Scientist: The target is a bacterial Glutaredoxin 2, with this sequence: MKILYFKNDKCSVCEAMLPKIKKVADDYNIDFEVIDVIKNPEIAGQNLVLTVPTVLFVDNGTELTRFARNFSVSEIVSFIERYLEFVNN

The starting nanobody, numbered sequentially along its chain, is: QVQLQESGGGLVQPGGSLRLSCAASGDVSFILNVGWYRQSPGKQRELVATIRRNGNTDHVYSVKGRFTISRENAKNAWYLQMNSLKPEDTGVYYCHASDLFGNDSWGQGTQVTVSS

This is the structural model for those sequences.
Amino acid sequence: MKILYFKNDKCSVCEAMLPKIKKVADDYNIDFEVIDVIKNPEIAGQNLVLTVPTVLFVDNGTELTRFARNFSVSEIVSFIERYLEFVNN
Amino acid sequence: QVQLQESGGGLVQPGGSLRLSCAASGDVSFILNVGWYRQSPGKQRELVATIRRNGNTDHVYSVKGRFTISRENAKNAWYLQMNSLKPEDTGVYYCHASDLFGNDSWGQGTQVTVSS
């Protein structure tokens, strides 16, 4: 499973949230990639990313779920733990 | 979303048995946990038993040894075998499922009445 974190330079919420989501990914040993939507408009478009921050969970090239706008770090952690239960059982 | 439909409730004498069924449809491949809950008149809905995706089961103390939750994977169905029924087991029994995405689904319930 991989996390794609979509942001831009003008998003203060994105900058505040980024280190928190990155720490969660590192703690669970999950691949994490930051995508600037201004620098990478094709990637944002192909994933239908309409707002920032967006946290996109992908597995084997397929989107599992996403979190956009009004989400918390605890929601991210809760999904990761459900996913680990789902794949390990 | 997952849709759940309970069946198998009814009227039974003390000491009798019933088997409740819960049939699931929709996005059933993402189900993590299924549980049976019950609600007696004037009381809160309470957990009775759960089964996890890995097959691990838990039963509340008041039903342990009398009730058994099980799953039939081929039919996307879950069961509650209820033996040695007591009047205090009377209530509406609900099937509940939780999934990978954090959704909860409830059936409409099936009435169980244990009366002499």

Colleague: Every structure and binding effect we discuss is a computational prediction, not a measurement.

Scientist: The first trial changes the binder's Phe30, Asn33 and Arg53 to Tyr, and Phe101 to Leu. How does it rank against the starting design?

Colleague: Far below it in predicted binding. Originally, Phe30 and Arg53 rest against the target's Phe86, Asn33 grazes its Glu85, and Phe101 lies against its Thr65 and Phe79. The variant has no reliable pose, and no single mutation can be blamed. The start remains the working design.

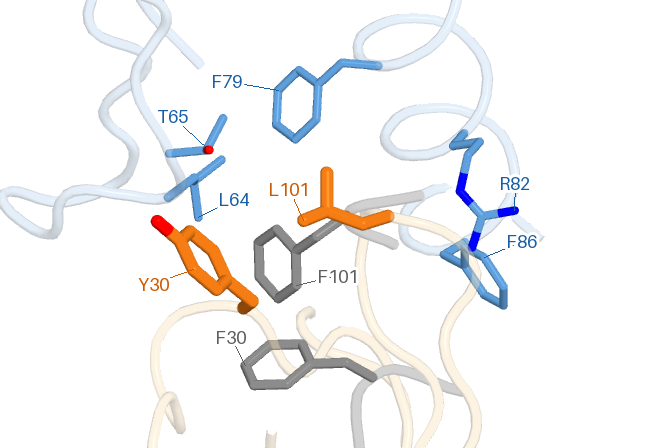
Phe101 to Leu and Phe30 to Tyr, with old side chains gray, new ones orange, and target residues, including Thr65, Phe79 and Phe86, blue. These views use one predicted model apiece and draw its polar contacts as dashes; the description keeps to bonds found in a majority of the models.

Scientist: What is expected from Ser29 to Tyr, Phe30 to Arg, Arg53 to Lys and Asp99 to Phe?

Colleague: Binding is likely much impaired. Ser29 and Asp99 only skim the target's Phe86 and Arg82, respectively, but both Phe30 and Arg53 press against Phe86. Disturbing that packing may matter, though no dependable complex emerges to show it.

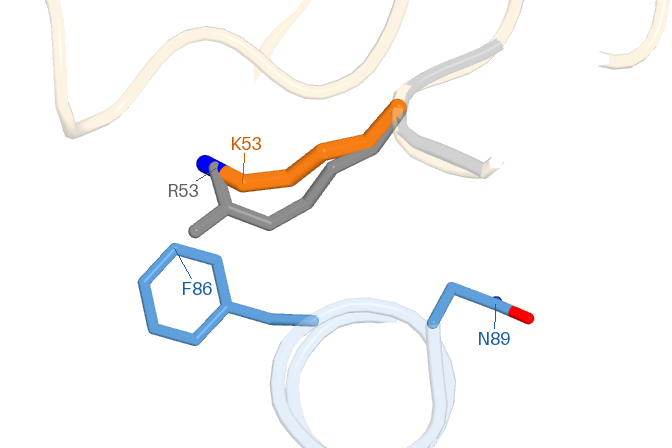
Arg53 to Lys, overlaid on the earlier pose, near the target's Phe86 and Asn89.

Scientist: Does Arg53 to Met, alone, hurt or help?

Colleague: It is predicted to hurt. This CDR2 arginine lies against the target's Phe86, and with methionine the pose becomes uncertain. Methionine is also long and flexible, so arginine's charge or flat, hydrogen-bonding tip may be what counts.

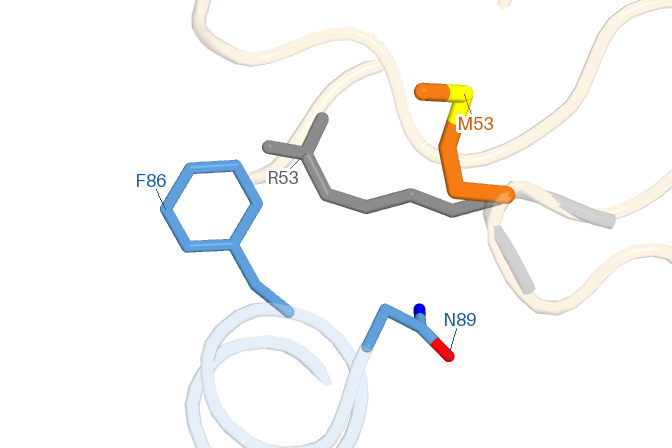
Arg53 to Met beside the target's Phe86 and Asn89.

Scientist: Where does Phe30 to Tyr, Leu32 to Asn, Asn54 to Glu and Asp99 to Tyr rank?

Colleague: Far below the working design, as modelled. Leu32 normally nestles against the target's Arg82, Glu85 and Phe86, and Asn54 meets its Asn89. Polar asparagine at 32 could weaken the packing, but the variant cannot be placed with confidence and the mutations are inseparable.

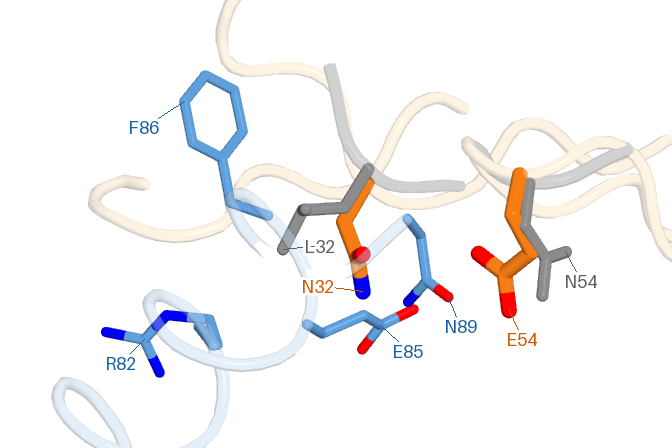
Leu32 to Asn and Asn54 to Glu, overlaid on the earlier pose, with the target's Arg82, Glu85, Phe86 and Asn89.

Scientist: What should we expect from Ser29 to Arg?

Colleague: Binding is likely comparable. Serine and arginine alike only brush the target's Phe86. This CDR1 position seems peripheral enough to accept a long, charged side chain without benefit. The working design stays.

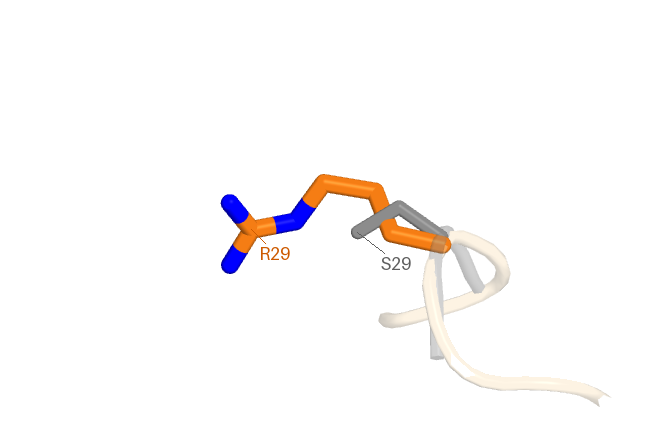
Ser29 to Arg, with no target residue close enough to be drawn.

Scientist: Do Phe30 to Ser, Asn33 to Arg, Asp99 to Trp and Phe101 to Tyr together help or hurt?

Colleague: They hurt predicted binding. Serine removes a ring that meets the target's Phe86, while tyrosine adds a hydroxyl to the ring beside its Thr65 and Phe79. Either could contribute, as could the extra bulk at 33 and 99, but the new contacts are unresolved.

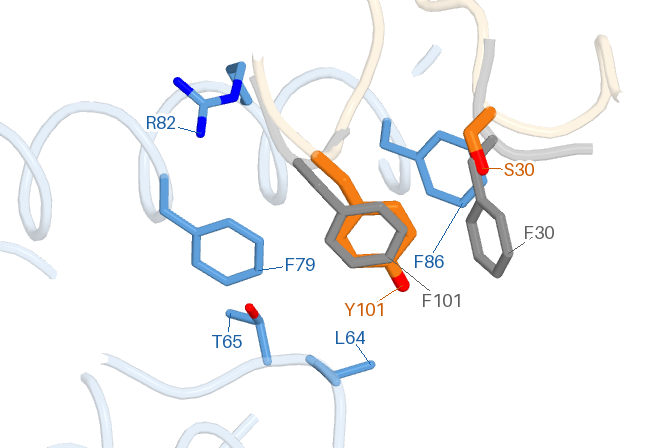
Phe101 to Tyr and Phe30 to Ser, with the target's Thr65, Phe79 and Phe86.

Scientist: How does Gly102 to Arg rank?

Colleague: Below the working design in predicted binding. This CDR3 glycine makes only glancing contact with the target's Arg82. Arginine could bring charge repulsion or restrict the loop in this setting, but without a trustworthy pose the cause is unclear.

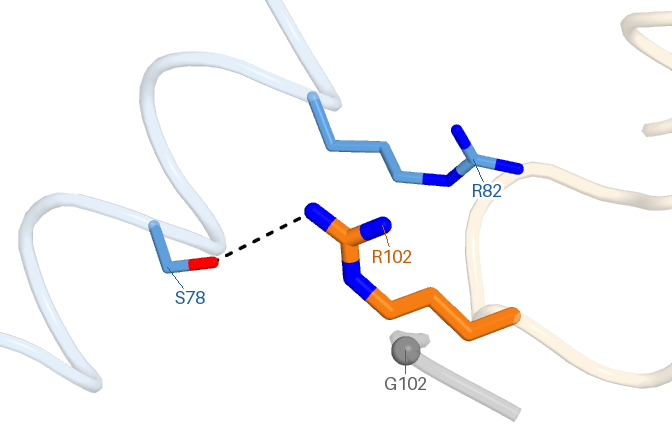
Gly102 to Arg near the target's Ser78 and Arg82.

Scientist: What is the outlook for Phe30 to Arg, Leu32 to Asp, Asp99 to Glu and Phe101 to Ile?

Colleague: Binding is likely greatly impaired, and no clear pose remains. Charges replace nonpolar side chains beside the target's Phe86, and aspartate at 32 could also repel its Glu85. The ring against its Phe79 goes too, so there are several suspects.

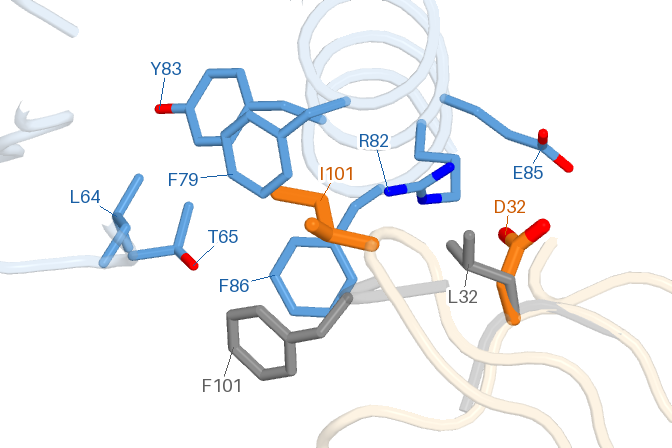
Phe101 to Ile and Leu32 to Asp, overlaid on the earlier pose, with the target's Phe79, Arg82, Glu85 and Phe86.

Scientist: Does Leu32 to Gln by itself help or hurt?

Colleague: It hurts, according to the prediction. This CDR1 leucine fits against the target's Arg82, Glu85 and Phe86, all on one helix. Glutamine leaves the complex poorly defined. Even charged residues have greasy stems, so a nonpolar partner may suit this spot better than an amide.

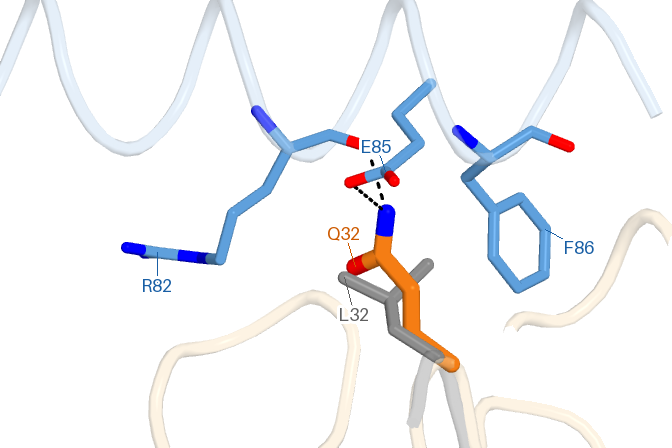
Leu32 to Gln beside the target's Arg82, Glu85 and Phe86.

Scientist: And how does Leu32 to Tyr rank?

Colleague: Far below the working design in the modelling, and worse than glutamine. Leucine's contacts with that helix give way to no convincing arrangement. A large ring may simply not fit, which suggests size matters here as well as polarity.

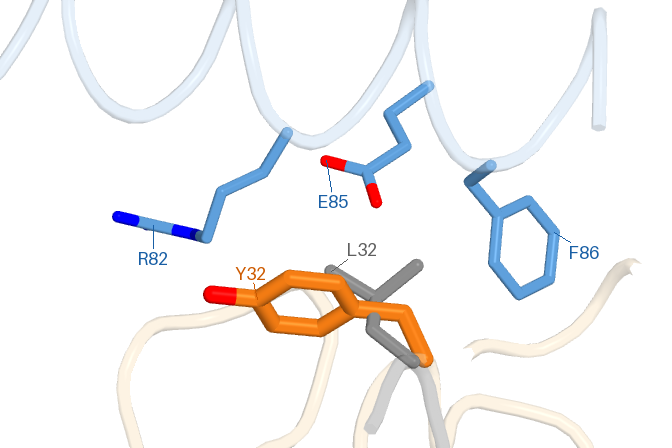
Leu32 to Tyr beside the target's Arg82, Glu85 and Phe86.

Scientist: What is expected of Phe101 to Ile alone?

Colleague: Binding is likely much impaired. The CDR3 phenylalanine covers the target's Thr65 and Phe79, whereas the isoleucine variant finds no settled position. Both are hydrophobic, so I infer that the ring's shape and reach matter.

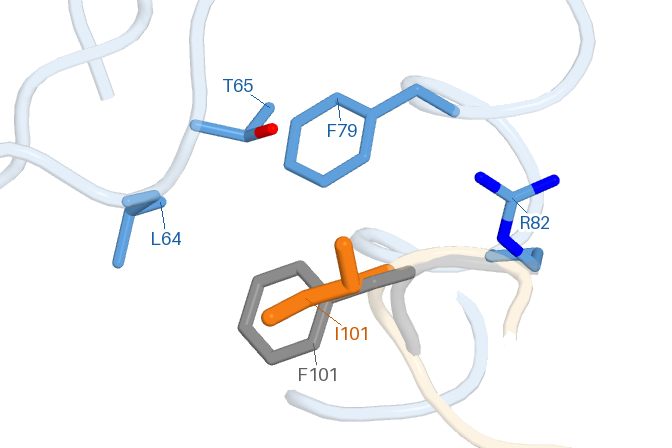
Phe101 to Ile near the target's Leu64, Thr65, Phe79 and Arg82.

Scientist: Do Ser29 to Trp, Arg53 to Asn, Asn54 to Gly and Phe101 to Trp help or hurt?

Colleague: They hurt badly in the prediction. The CDR2 side chains that meet the target's Phe86 and Asn89 shrink, while the ring beside its Phe79 grows. The pose is unreliable, so we cannot separate lost contact from crowding.

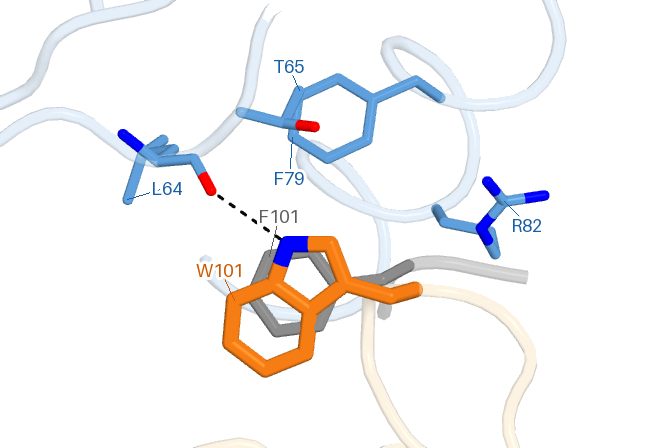
Phe101 to Trp near the target's Leu64, Thr65, Phe79 and Arg82.

Scientist: How would you rank Asn33 to Asp, Arg53 to Asn, Leu100 to Glu and Gly102 to Ser?

Colleague: Far below the working design in computed binding. Leu100 sits among the target's Phe79, Arg82, Tyr83 and Phe86, with its backbone hydrogen-bonded to Arg82. Burying glutamate in that largely aromatic patch should be costly, though the other mutations and an uncertain pose leave this unproven.

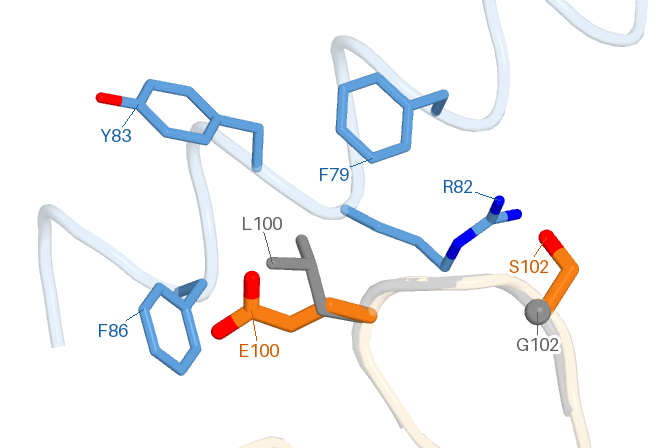
Leu100 to Glu and Gly102 to Ser, overlaid on the earlier pose, with the target's Phe79, Arg82, Tyr83 and Phe86.

Scientist: What about Phe30 to Leu, Leu32 to Ile, Arg53 to Leu and Phe101 to Tyr?

Colleague: Binding is likely severely impaired. These positions pack around the target's Phe86 and Phe79, and the variant has no credible pose. The replacements are largely hydrophobic, so greasiness alone seems insufficient. Altered shapes or the lost arginine could be responsible.

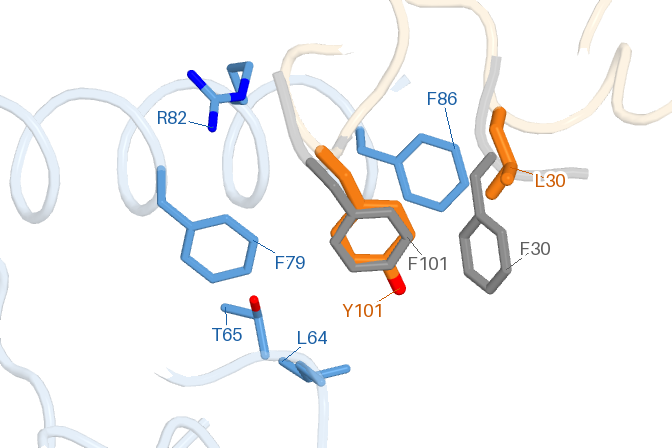
Phe101 to Tyr and Phe30 to Leu, with the target's Thr65, Phe79 and Phe86.

Scientist: Do Phe30 to Tyr, Arg52 to Lys, Asn54 to Lys and Ser98 to Asp help or hurt?

Colleague: They help predicted binding. Tyr30 keeps the contact with the target's Phe86. Position 52 trades a faint touch on its Glu85 for packing against its Asn89. Where Asn54 simply met Asn89, Lys54 lies along the target's Asn88 and Asn89 and hydrogen-bonds to the backbone of both. The binder's Asn33 gains a hydrogen bond to Glu85, while position 98 has no lasting contact before or after.

A better grip on the target's tail is a plausible explanation, but no mutation is isolated. All four carry forward into the new working design.

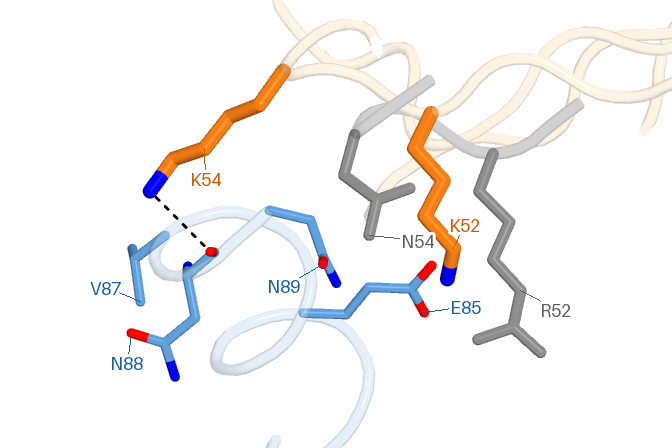
Asn54 to Lys and Arg52 to Lys, with the target's Glu85, Val87, Asn88 and Asn89.

Scientist: On that background, how does Gly102 to Arg rank?

Colleague: Above the working design in predicted binding, although it hurt earlier. Where glycine hardly reached the target's Arg82, arginine now lies against it despite their like charges. The binder's Tyr30 gains contact with the target's Leu64, and Arg53 gains hydrogen bonds to the backbone of the target's Val87 and Asn89. The bonds from Asn33 to Glu85 and from Leu100 to Arg82 disappear.

The binder's new Asp98 might offset the positive charge, but that is untested. The mutation's effect depends on its surroundings, and here it joins the working design.

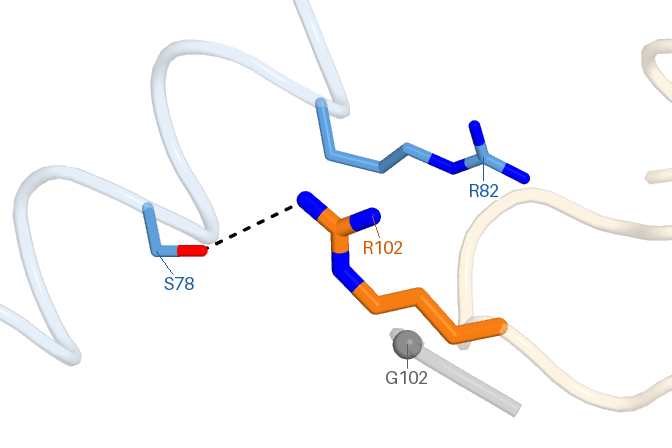
Gly102 to Arg near the target's Ser78 and Arg82.

Scientist: What is expected from Ser29 to Thr, Tyr30 to Asn, Leu32 to Thr and Arg53 to Pro?

Colleague: Binding is likely greatly impaired, with no well-defined complex. Smaller polar residues replace Tyr30 and Leu32 around the target's Phe86. Proline also lacks arginine's hydrogen-bond donors, and Arg53 bonds to the target's backbone at Phe86, Val87 and Asn89. These losses may compound.

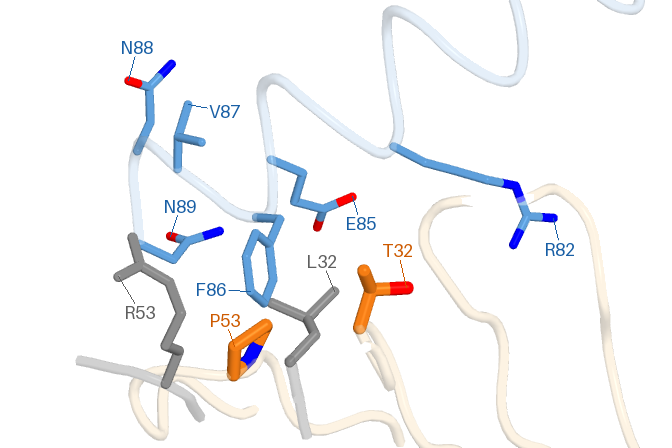
Arg53 to Pro and Leu32 to Thr, with the target's Arg82, Glu85, Phe86, Val87 and Asn89.

Scientist: Does Arg102 to Val help or hurt?

Colleague: It is predicted to hurt. Valine still contacts the target's Arg82 and removes the like-charge pairing, so the contacts don't explain the decline. Arginine's longer reach may outweigh the repulsion. Arg102 stays.

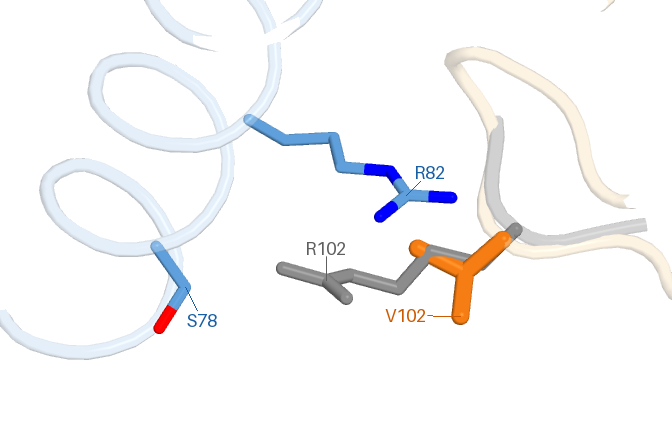
Arg102 to Val near the target's Ser78 and Arg82.

Scientist: Where do Leu32 to Phe, Gly55 to Ile, Leu100 to Tyr and Phe101 to His rank?

Colleague: Far below the working design, as computed. Rings replace both leucines against the target's helix, isoleucine adds bulk near its Asn89, and a more polar ring faces its Leu64 and Phe79. Crowding would fit the earlier Leu32 to Tyr result, but no firm pose confirms it.

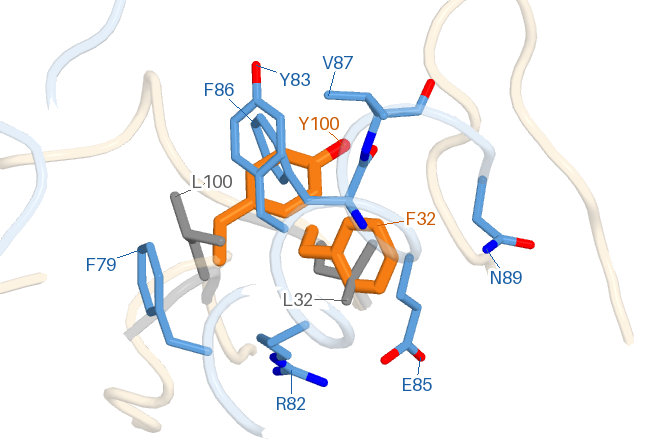
Leu100 to Tyr and Leu32 to Phe, overlaid on the earlier pose, with the target's Phe79, Arg82, Tyr83 and Phe86.

Scientist: Which design is best overall?

Colleague: The one carrying Phe30 to Tyr, Arg52 to Lys, Asn54 to Lys, Ser98 to Asp and Gly102 to Arg. Its predicted binding is far better than the start's, with moderate confidence in the interface. Its sequence is: QVQLQESGGGLVQPGGSLRLSCAASGDVSYILNVGWYRQSPGKQRELVATIKRKGNTDHVYSVKGRFTISRENAKNAWYLQMNSLKPEDTGVYYCHADDLFRNDSWGQGTQVTVSS

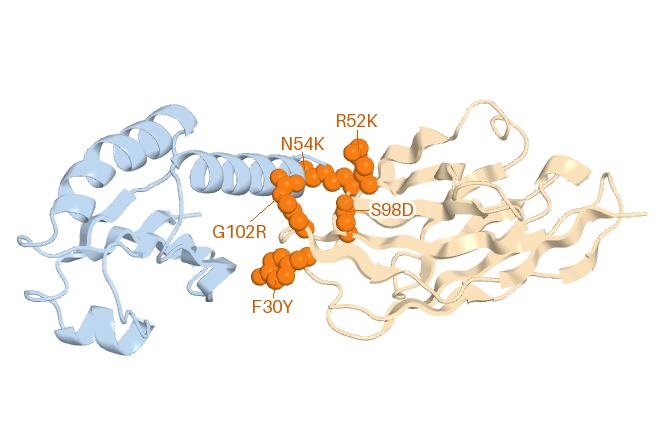
The whole final complex, with the target pale blue, the binder pale orange and side chains that differ from the start as orange spheres.

Scientist: So what does this target want from a binder?

Colleague: The predictions favor close-fitting nonpolar side chains around the target's Phe79, Tyr83 and Phe86: leucines at binder positions 32 and 100, phenylalanine at 101 and an aromatic ring at 30. They favor Arg53, with lysines at 52 and 54, for packing and backbone hydrogen bonds along the target's Phe86 to Asn89. Beside the target's Arg82, they favor Arg102 in the improved background, where the final model also shows the binder's Asp98 forming a salt bridge to Arg82 and the Asp99 backbone hydrogen-bonding to it.

Single mutations argue against glutamine or tyrosine at 32, methionine at 53, isoleucine at 101 and valine in place of Arg102. The choices at 30, 52, 54, 98 and 100 rest only on contacts and combined mutations, as does the advice to keep charges out of the nonpolar patch.